Target, the beta subunit of methionine--tRNA ligase from Desulfovibrio (possibly one domain of it): ALQQEAPAEKAPKAAPAAEGQSGEISFDQFKAVEMRAGTVVVAEKHPNADRILRLEIDFDEGQPRQILSGLADYYKPEELVGKQVIAVLNLAPRKIRGLMSNGMVLTAEKDGKLSVLTPAAPVPNGSQIA
Starting binder, a nanobody of 125 residues: QVQLVESGGGSVQAGGSLRLSCAASGTTSSINAMGWFRQAPGKEREGVAALTVSTGTTYYADSVKGRFTVSLDNAKNTVYLQMNSLKPEDTALYYCAAITYPIAGWHNDELYDYWGQGTQVTVSA

Structure prediction before any mutation:
Amino acid sequence: ALQQEAPAEKAPKAAPAAEGQSGEISFDQFKAVEMRAGTVVVAEKHPNADRILRLEIDFDEGQPRQILSGLADYYKPEELVGKQVIAVLNLAPRKIRGLMSNGMVLTAEKDGKLSVLTPAAPVPNGSQIA
Amino acid sequence: QVQLVESGGGSVQAGGSLRLSCAASGTTSSINAMGWFRQAPGKEREGVAALTVSTGTTYYADSVKGRFTVSLDNAKNTVYLQMNSLKPEDTALYYCAAITYPIAGWHNDELYDYWGQGTQVTVSA
Repeated sequence: ALQQEAPAEKAPKAAPAAEGQSGEISFDQFKAVEMRAGTVVVAEKHPNADRILRLEIDFDEGQPRQILSGLADYYKPEELVGKQVIAVLNLAPRKIRGLMSNGMVLTAEKDGKLSVLTPAAPVPNGSQIA
Repeated sequence: QVQLVESGGGSVQAGGSLRLSCAASGTTSSINAMGWFRQAPGKEREGVAALTVSTGTTYYADSVKGRFTVSLDNAKNTVYLQMNSLKPEDTALYYCAAITYPIAGWHNDELYDYWGQGTQVTVSA
């Protein structure tokens, strides 16, 4: 849980560096997350779920990677085919309704709106995110 | 593993209020979000409200906005659903659910890993 108080100190003394431990991450923690751009080559409804899409995404790994994502209420499959997305690749695989998901597509969600993250301009599949 | 136990259900007249509680135990540091779902007889289970633990972001179904509030007490690992201005159509079995993955589509019960047994809410006219 992240009920943390923001540092609001304006005194001349510098805030202690230790204040950065709550709610902040180190660069090593950030580097541990492998994120890549890839192109959706297959998108379809999950055969055993109503609100999940089954995606196959080309990250230049020799074959597409299957990732399941809760996008069905927000995207028709045809809107995603050919689109580049950003995903985390080094999450442990997760089984959802009988199919394996090998990553997580990044999205932004607020106020009933959800949008997949995409590069501003096309990049090679497998491009590292930083 | 995470276990969830709901409480606070009961019967109330229309216009009344109830507060549901969901106490989480086990590996609760792994929980990313908690949500409330409900199922009326003969209907599909639907999302009611959810809260992202790390950011405190809340989500509500349109049918409950302005009447229901979800909140979290980190010290007790407990999420609450305050239900005000209750209507007969709010009658349902209410479930607490938790997900250890980031949420995309908070109302999608198919993504939640852990579920409570449910607590009945009955709202009479």

Methionine--tRNA ligase is the enzyme that loads tRNA with methionine. Numbering runs sequentially along each chain as shown, not by an antibody scheme. All structures here are computed, and each reported effect rests on how a structure prediction model scores the interface; nothing is measured, so whether any design really binds is unknown.

In the predicted complex, the nanobody's CDR3 does most of the work. It covers a patch of the target that mixes greasy residues (I52, L91, I96, M104) with charged ones (basic R51, R94 and R97, acidic D50 and E109). Binder E110 forms a salt bridge with target R97, and its side chain hydrogen-bonds to the target backbone at D50 and R51. Binder D113 forms a salt bridge with R94, and L111 packs against I52 and I96. Binder Y101 and P102 cover L91, R94 and M104, while Y59 in CDR2 rests on E109.

The first design carries Y59N, W106Y and H107M. In the starting binder, Y59 packs against target E109, W106 only grazes it, and H107 in CDR3 hydrogen-bonds to D73 and Y74. In comparison to the working design, this binder is predicted to show no change in affinity for the target. The pose shifts: N59 now reaches K110 and the backbone of D111, while M107 merely brushes E109 and E110 loses its salt bridge with R97. New polar contacts from N59 probably offset some of these losses, but the three changes can't be separated. The working design stays as it was.

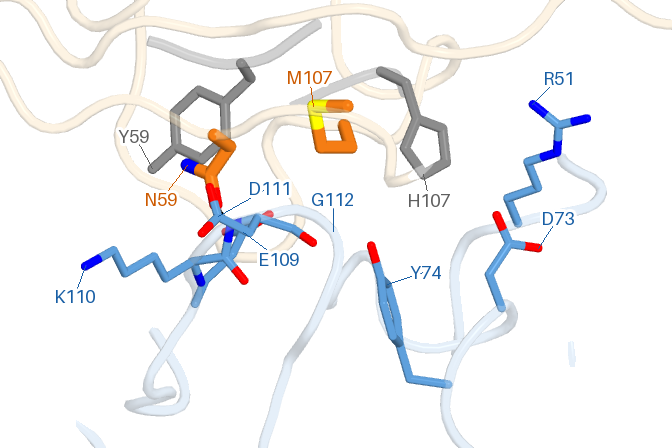
Y59N and H107M, with the old side chains in gray, the new ones in orange and target residues including D73, Y74, E109 and K110 in blue. Here and below, any dashes link polar atoms that lie close in one sampled model; the description keeps to bonds found in a majority of the models.

Next come G105S, D109N and D113Q, all in CDR3. G105 makes a backbone hydrogen bond to target E109, D109 lightly touches R51, and D113 holds its salt bridge with R94. Against the target, the three changes are predicted to make for an unchanged binder. N109 hydrogen-bonds to R51 and Q113 still packs against R94, though without the salt bridge; S105 has only slight contact with Y74 and E109. Neutral amides can still engage arginine, which may soften the loss of charge. None of the three is carried forward.

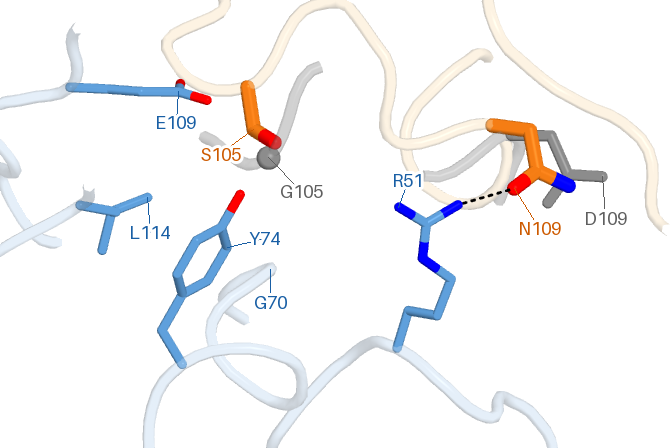
G105S and D109N, drawn with target residues R51, G70, Y74, E109 and L114.

Another design combines Y59L, P102D and G105K. The old residues give packing on target E109 (Y59), packing on M104 (P102) and a backbone hydrogen bond to E109 (G105). Binding with these changes is predicted to worsen. The model finds no dependable placement for this binder, so there are no new contacts to read. One plausible cost is P102D, which would set a charge against greasy M104, but any of the three could be responsible. The working design is unchanged.

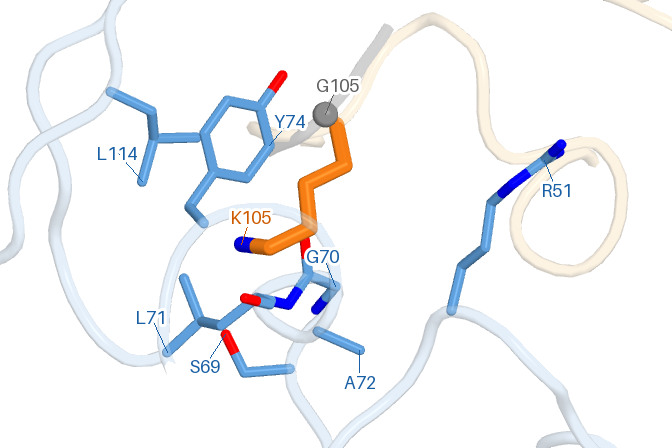
G105K, laid onto the earlier design's pose, near target residues R51, G70, L71, Y74 and L114.

Y101W, P102L and A104I come together next. Y101 packs against target L91 and R94, and its side chain hydrogen-bonds to the backbone of A92; P102 packs against M104; A104 just skims G70, T107, E109 and L114. Following these changes, the target is predicted to be bound worse than by the working design. Again the predicted pose is too uncertain to interpret. A104I may be a poor match, since it adds greasy bulk near polar T107 and charged E109. All three changes are dropped.

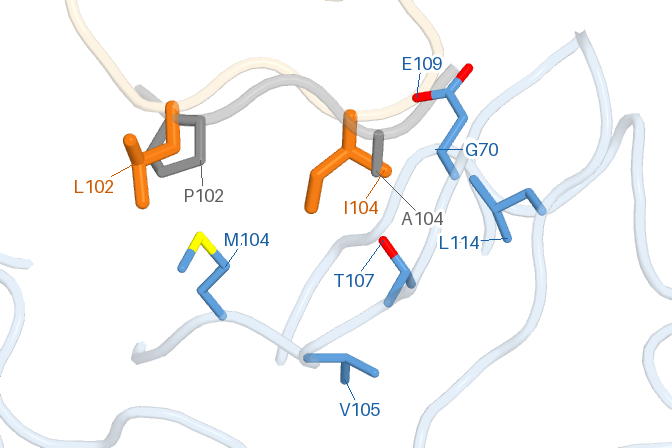
A104I and P102L, drawn with target residues G70, M104, T107, E109 and L114.

Y101W then appears alone, replacing the tyrosine that touches target L91, R94 and the backbone of A92. Swapped into the working design, the Y101W change is not predicted to alter binding to the target. W101 keeps the packing on L91 and R94 but loses the hydrogen bond to A92. One aromatic ring standing in for another likely explains the even result. It also suggests that Y101W by itself is not what hurts the previous design. The working design keeps Y101.

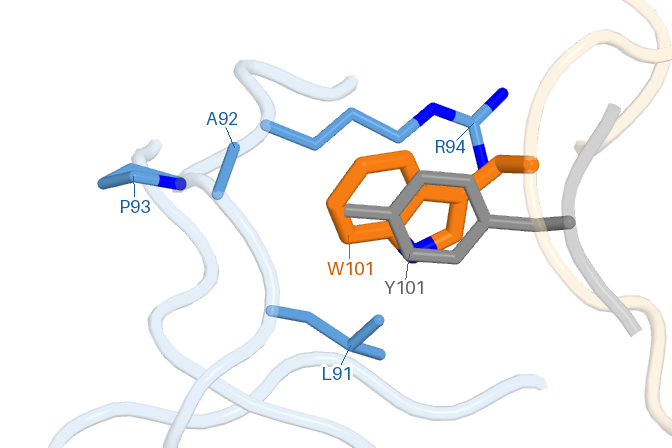
Y101W, drawn with target residues L91, A92, P93 and R94.

The following design pairs Y101L with G105R. Y101 has the contacts just described, and G105 offers its backbone hydrogen bond to target E109. In comparison to the working design, the binder carrying both is predicted to show a loss of affinity for the target. Its pose can't be trusted, so the contacts don't explain the result. Lysine and arginine at 105 have now each appeared in a weaker design; a basic charge may sit poorly near greasy L114, though Y101L could equally be at fault. Neither change is kept.

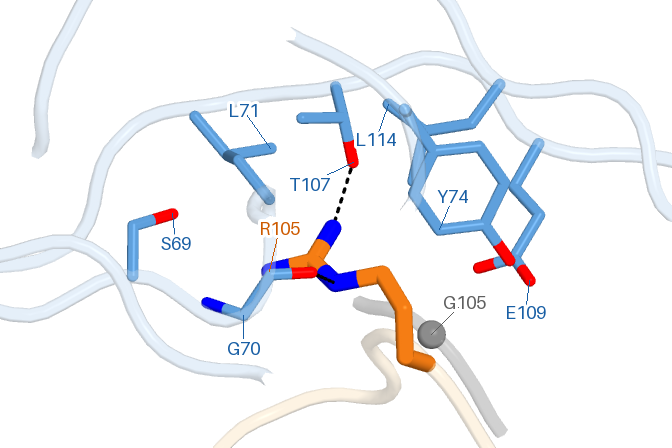
G105R, drawn with target residues G70, L71, Y74, E109 and L114.

S54I and D109A come next. S54, in CDR2, has only a fleeting contact with target L2, and D109 lies lightly against R51. Against the target, this pair is predicted to make for a far worse binder. No reliable pose comes with it. D109A removes a negative charge near basic R51, which is a reasonable suspect, but such light starting contacts don't account for so large a drop, and S54I is not ruled out. The working design stands.

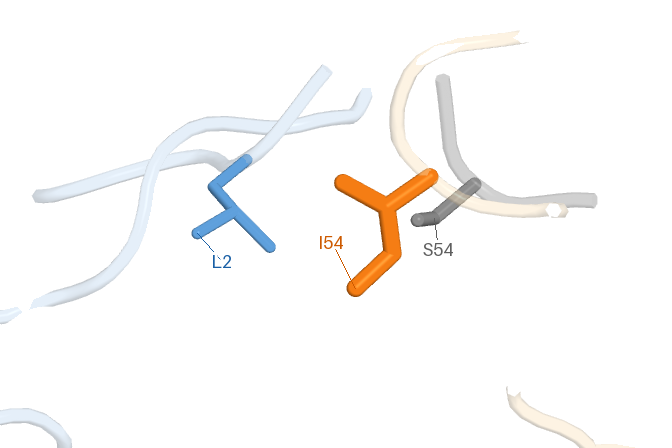
S54I, drawn with target residue L2.

G105N is a single change, at the glycine whose backbone hydrogen-bonds to target E109. Binding with G105N is predicted to improve. The new side chain hydrogen-bonds to the backbone of G70, and the pose shifts: binder K65 gains a salt bridge with D111 and P102 gains L91, while Y59 lets go of E109 and H107 stops packing on D73. A polar amide finding a backbone partner is the likely benefit, and here the gain does belong to this one change. G105N joins the working design.

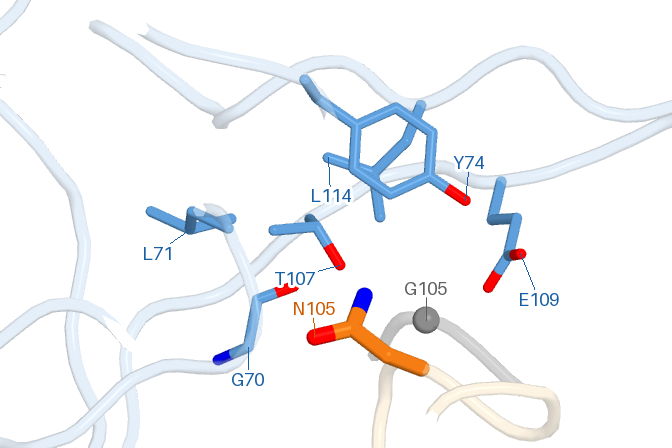
G105N, drawn with target residues G70, L71, Y74, E109 and L114.

On top of N105 come Y101W, A104N and W106Y. Y101 touches target L91, R94 and the backbone of A92, A104 has no steady contact, and W106 only grazes E109. Following these changes, the target is predicted to be bound better than by the working design. W101 packs against L91, P93 and R94, while N104 hydrogen-bonds to T107, including its backbone, and packs on E109. The polar side chain of N104 suits polar T107, which may be part of the gain, but the three changes are not separated. All are carried forward.

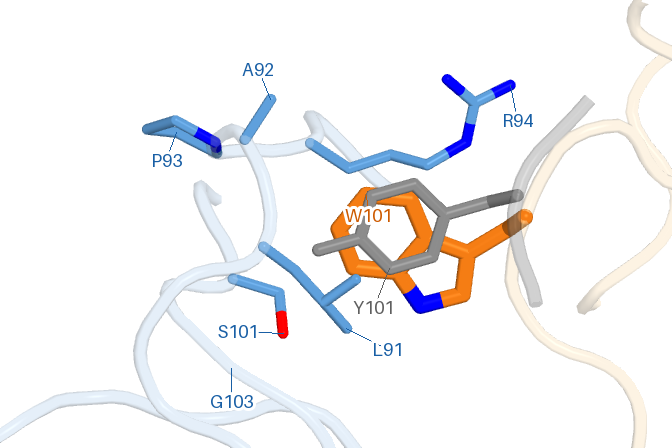
Y101W, drawn with target residues L91, A92, P93 and R94.

S29D and N105F follow. S29, in CDR1, has no steady contact, while N105 hydrogen-bonds to the backbone of target G70, makes a backbone hydrogen bond to E109 and packs on L114. Swapped into the working design, the two changes are predicted to boost binding to the target. F105 packs against G70, L71, Y74 and L114, and L111 gains I96. An aromatic ring is a natural match for this greasier surface. D29 still touches nothing steadily, though a share for it can't be excluded. Both changes are kept.

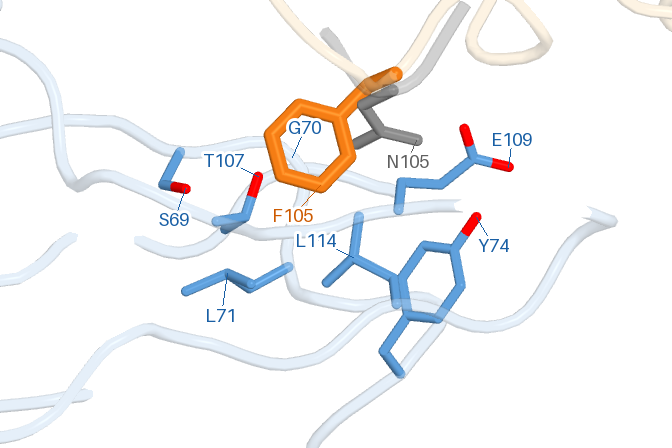
N105F, drawn with target residues G70, L71, Y74, E109 and L114.

N32Y and F105N arrive together. N32, in CDR1, has no steady contact, and F105 covers target G70, L71, Y74 and L114. In comparison to the working design, the binder carrying both is predicted to show a loss of affinity for the target. N105 regains the hydrogen bond to the G70 backbone but gives up L71 and Y74, and L111 loses I96. Greasy contact may be worth more than the hydrogen bond in this setting, although N32Y clouds the comparison. F105 and N32 remain.

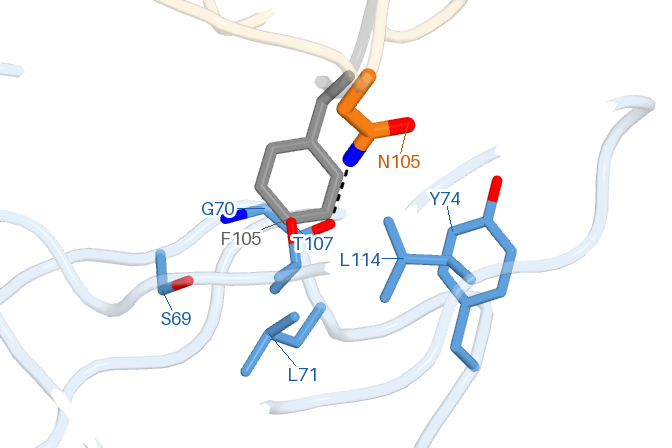
F105N, drawn with target residues G70, L71, Y74, T107 and L114.

I99L and E110L are next. I99 has no steady contact, whereas E110 packs against target A49, D50, R51, I52 and R97, hydrogen-bonds to the backbone of D50 and R51, and forms the salt bridge with R97. Against the target, this pair is predicted to make for a worse binder. L110 keeps only A49 and I52, and N108 and L111 lose packing on R51 and I96. Leucine can't supply the charge that R97 pairs with, a likely cause. The pair is not carried forward.

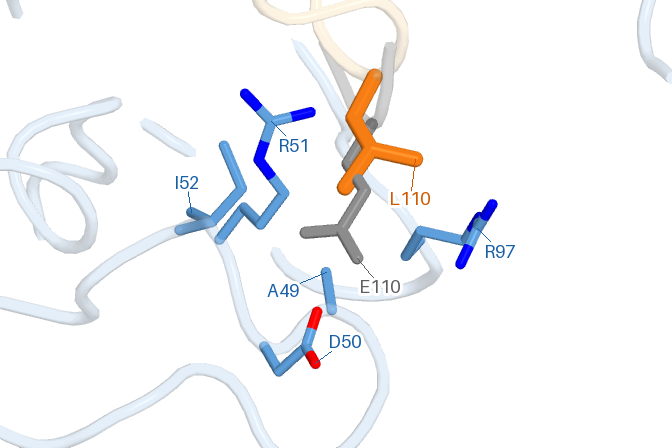
E110L, drawn with target residues A49, D50, R51, I52 and R97.

V53A and N104K form another pair. V53, in CDR2, touches nothing steadily, and N104 hydrogen-bonds to target T107 and packs on E109. Binding with these changes is predicted to worsen by a large margin. K104 has only slight contact with T107, and both the hydrogen bonds and the packing on E109 are gone. The longer, charged lysine seems unable to replace what asparagine offers, but V53A may also contribute. The working design keeps V53 and N104.

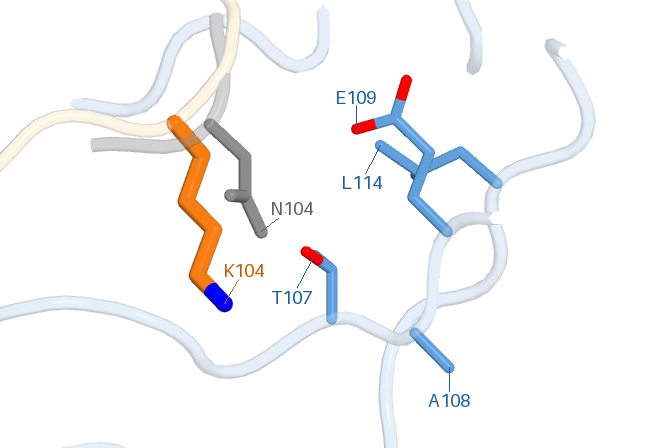
N104K, drawn with target residues T107, A108, E109 and L114.

I99L returns alongside L111I and D113N. I99 has no steady contact, L111 packs on target I52 and I96, and D113 forms a salt bridge with R94. Following these changes, the target is predicted to be bound far worse than by the working design. I111 loses I96 but gains a backbone hydrogen bond to R94, and N113 hydrogen-bonds to R94 without the salt bridge. Lost charge opposite R94 may contribute, yet D113Q sits in an earlier design that holds level, so it is unlikely to be the whole story. None of the three is kept.

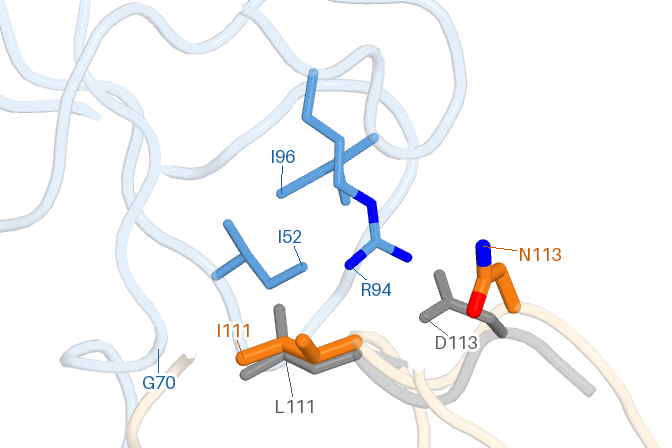
L111I and D113N, drawn with target residues I52, G70, R94 and I96.

F105Y, E110M and D113E come as a set. F105 packs on target G70, L71, Y74 and L114, E110 holds R97 and the backbone of D50 and R51, and D113 pairs with R94. Swapped into the working design, the three changes are predicted to impair binding to the target severely. The model can't place this binder with confidence. E110M takes away the charge facing R97, a likely contributor, but the other two are not cleared. The working design is untouched.

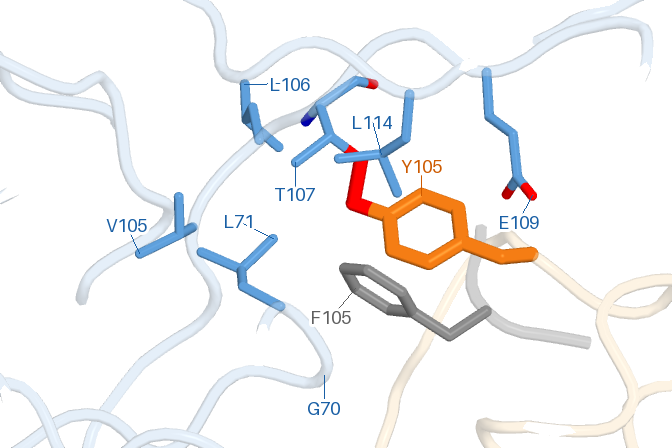
F105Y, drawn with target residues G70, L71, T107, E109 and L114.

E110L now stands alone, removing the glutamate that pairs with target R97 and hydrogen-bonds to the backbone of D50 and R51. In comparison to the working design, the binder carrying E110L is predicted to show a large loss of affinity for the target. L110 packs only on A49, and L111 loses I96. With no other change present, the drop belongs to E110L, most plausibly through the lost charge and hydrogen bonds. E110 stays.

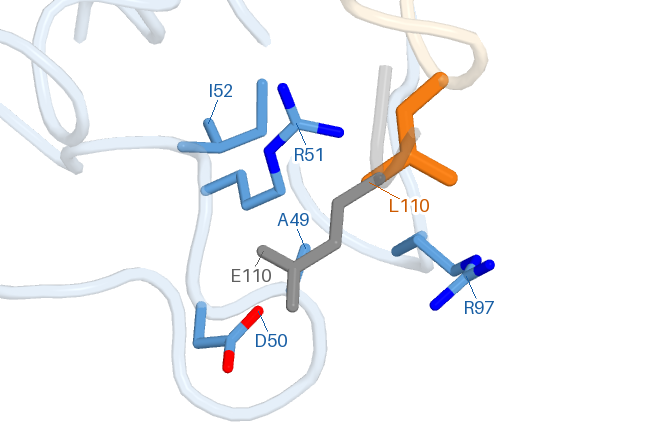
E110L, drawn with target residues A49, D50, R51, I52 and R97.

W101E and F105V are paired in another design. W101 packs on target R94, and F105 on G70, L71, Y74 and L114. Against the target, the two changes are predicted to make for a better binder. E101 still packs on R94, while V105 only skims the four residues that F105 covered. The pose shifts: P102 gains L91, H107 hydrogen-bonds to Y74, and N104 bonds to the backbone of V105 instead of that of T107. A negative charge beside R94 is a sensible match, though no salt bridge appears, and the thinner contact at 105 doesn't explain a gain. Both changes are carried forward.

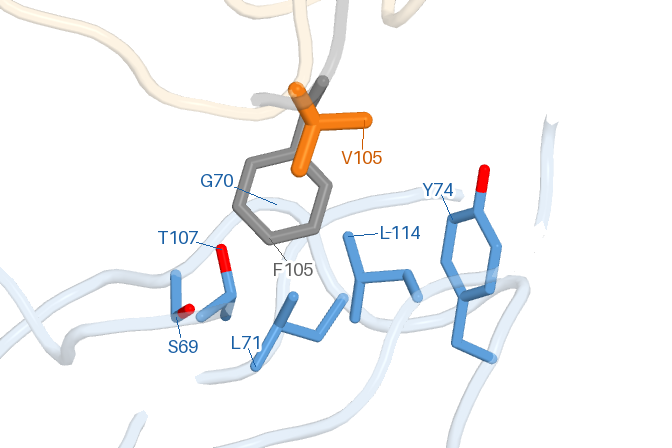
F105V, drawn with target residues G70, L71, Y74, T107 and L114.

This is the best design overall, and it is predicted to bind far better than the starting binder. It differs from the start by S29D, Y101E, A104N, G105V and W106Y.

Best design: QVQLVESGGGSVQAGGSLRLSCAASGTTDSINAMGWFRQAPGKEREGVAALTVSTGTTYYADSVKGRFTVSLDNAKNTVYLQMNSLKPEDTALYYCAAITEPINVYHNDELYDYWGQGTQVTVSA

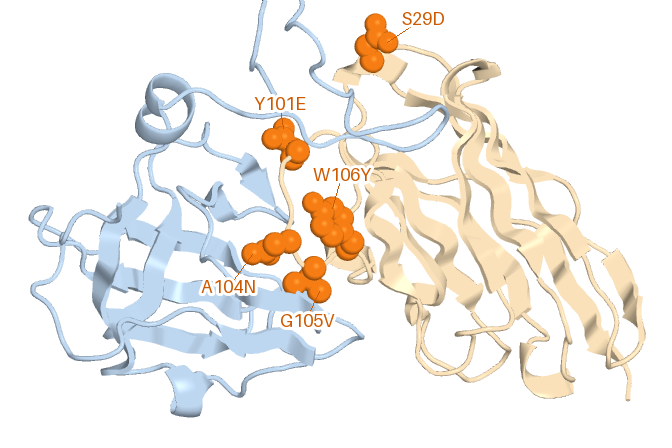
The whole complex, with the target in pale blue, the binder in pale orange and the side chains that differ from the start as orange spheres.

What the predictions favor most clearly is acid on the binder against the target's arginines. E110 is the firmest case: it pairs with R97, and leucine there is costly even as a lone change. D113 pairs with R94 and D109 with R51 in the best design. Keeping both acidic is the safer choice, though their replacements were only seen in combinations, some of which held level.

Position 101 lies against R94. Tryptophan matches tyrosine there, and glutamate appears in the best design, while leucine appears only in a weaker one. Position 104 favors a small polar side chain, with asparagine bonding to T107; isoleucine and lysine both come in losing combinations. P102 and L111 supply greasy contact with L91, M104 and I52, and replacing them has only coincided with losses.

Position 105 faces G70, L71, Y74 and L114. Asparagine clearly improves on glycine, and phenylalanine and valine each arrive in designs that gain further, so an uncharged side chain that can pack looks best. Whether valine itself beats phenylalanine is unresolved. Lysine and arginine are best avoided there, with the caution that neither was seen alone.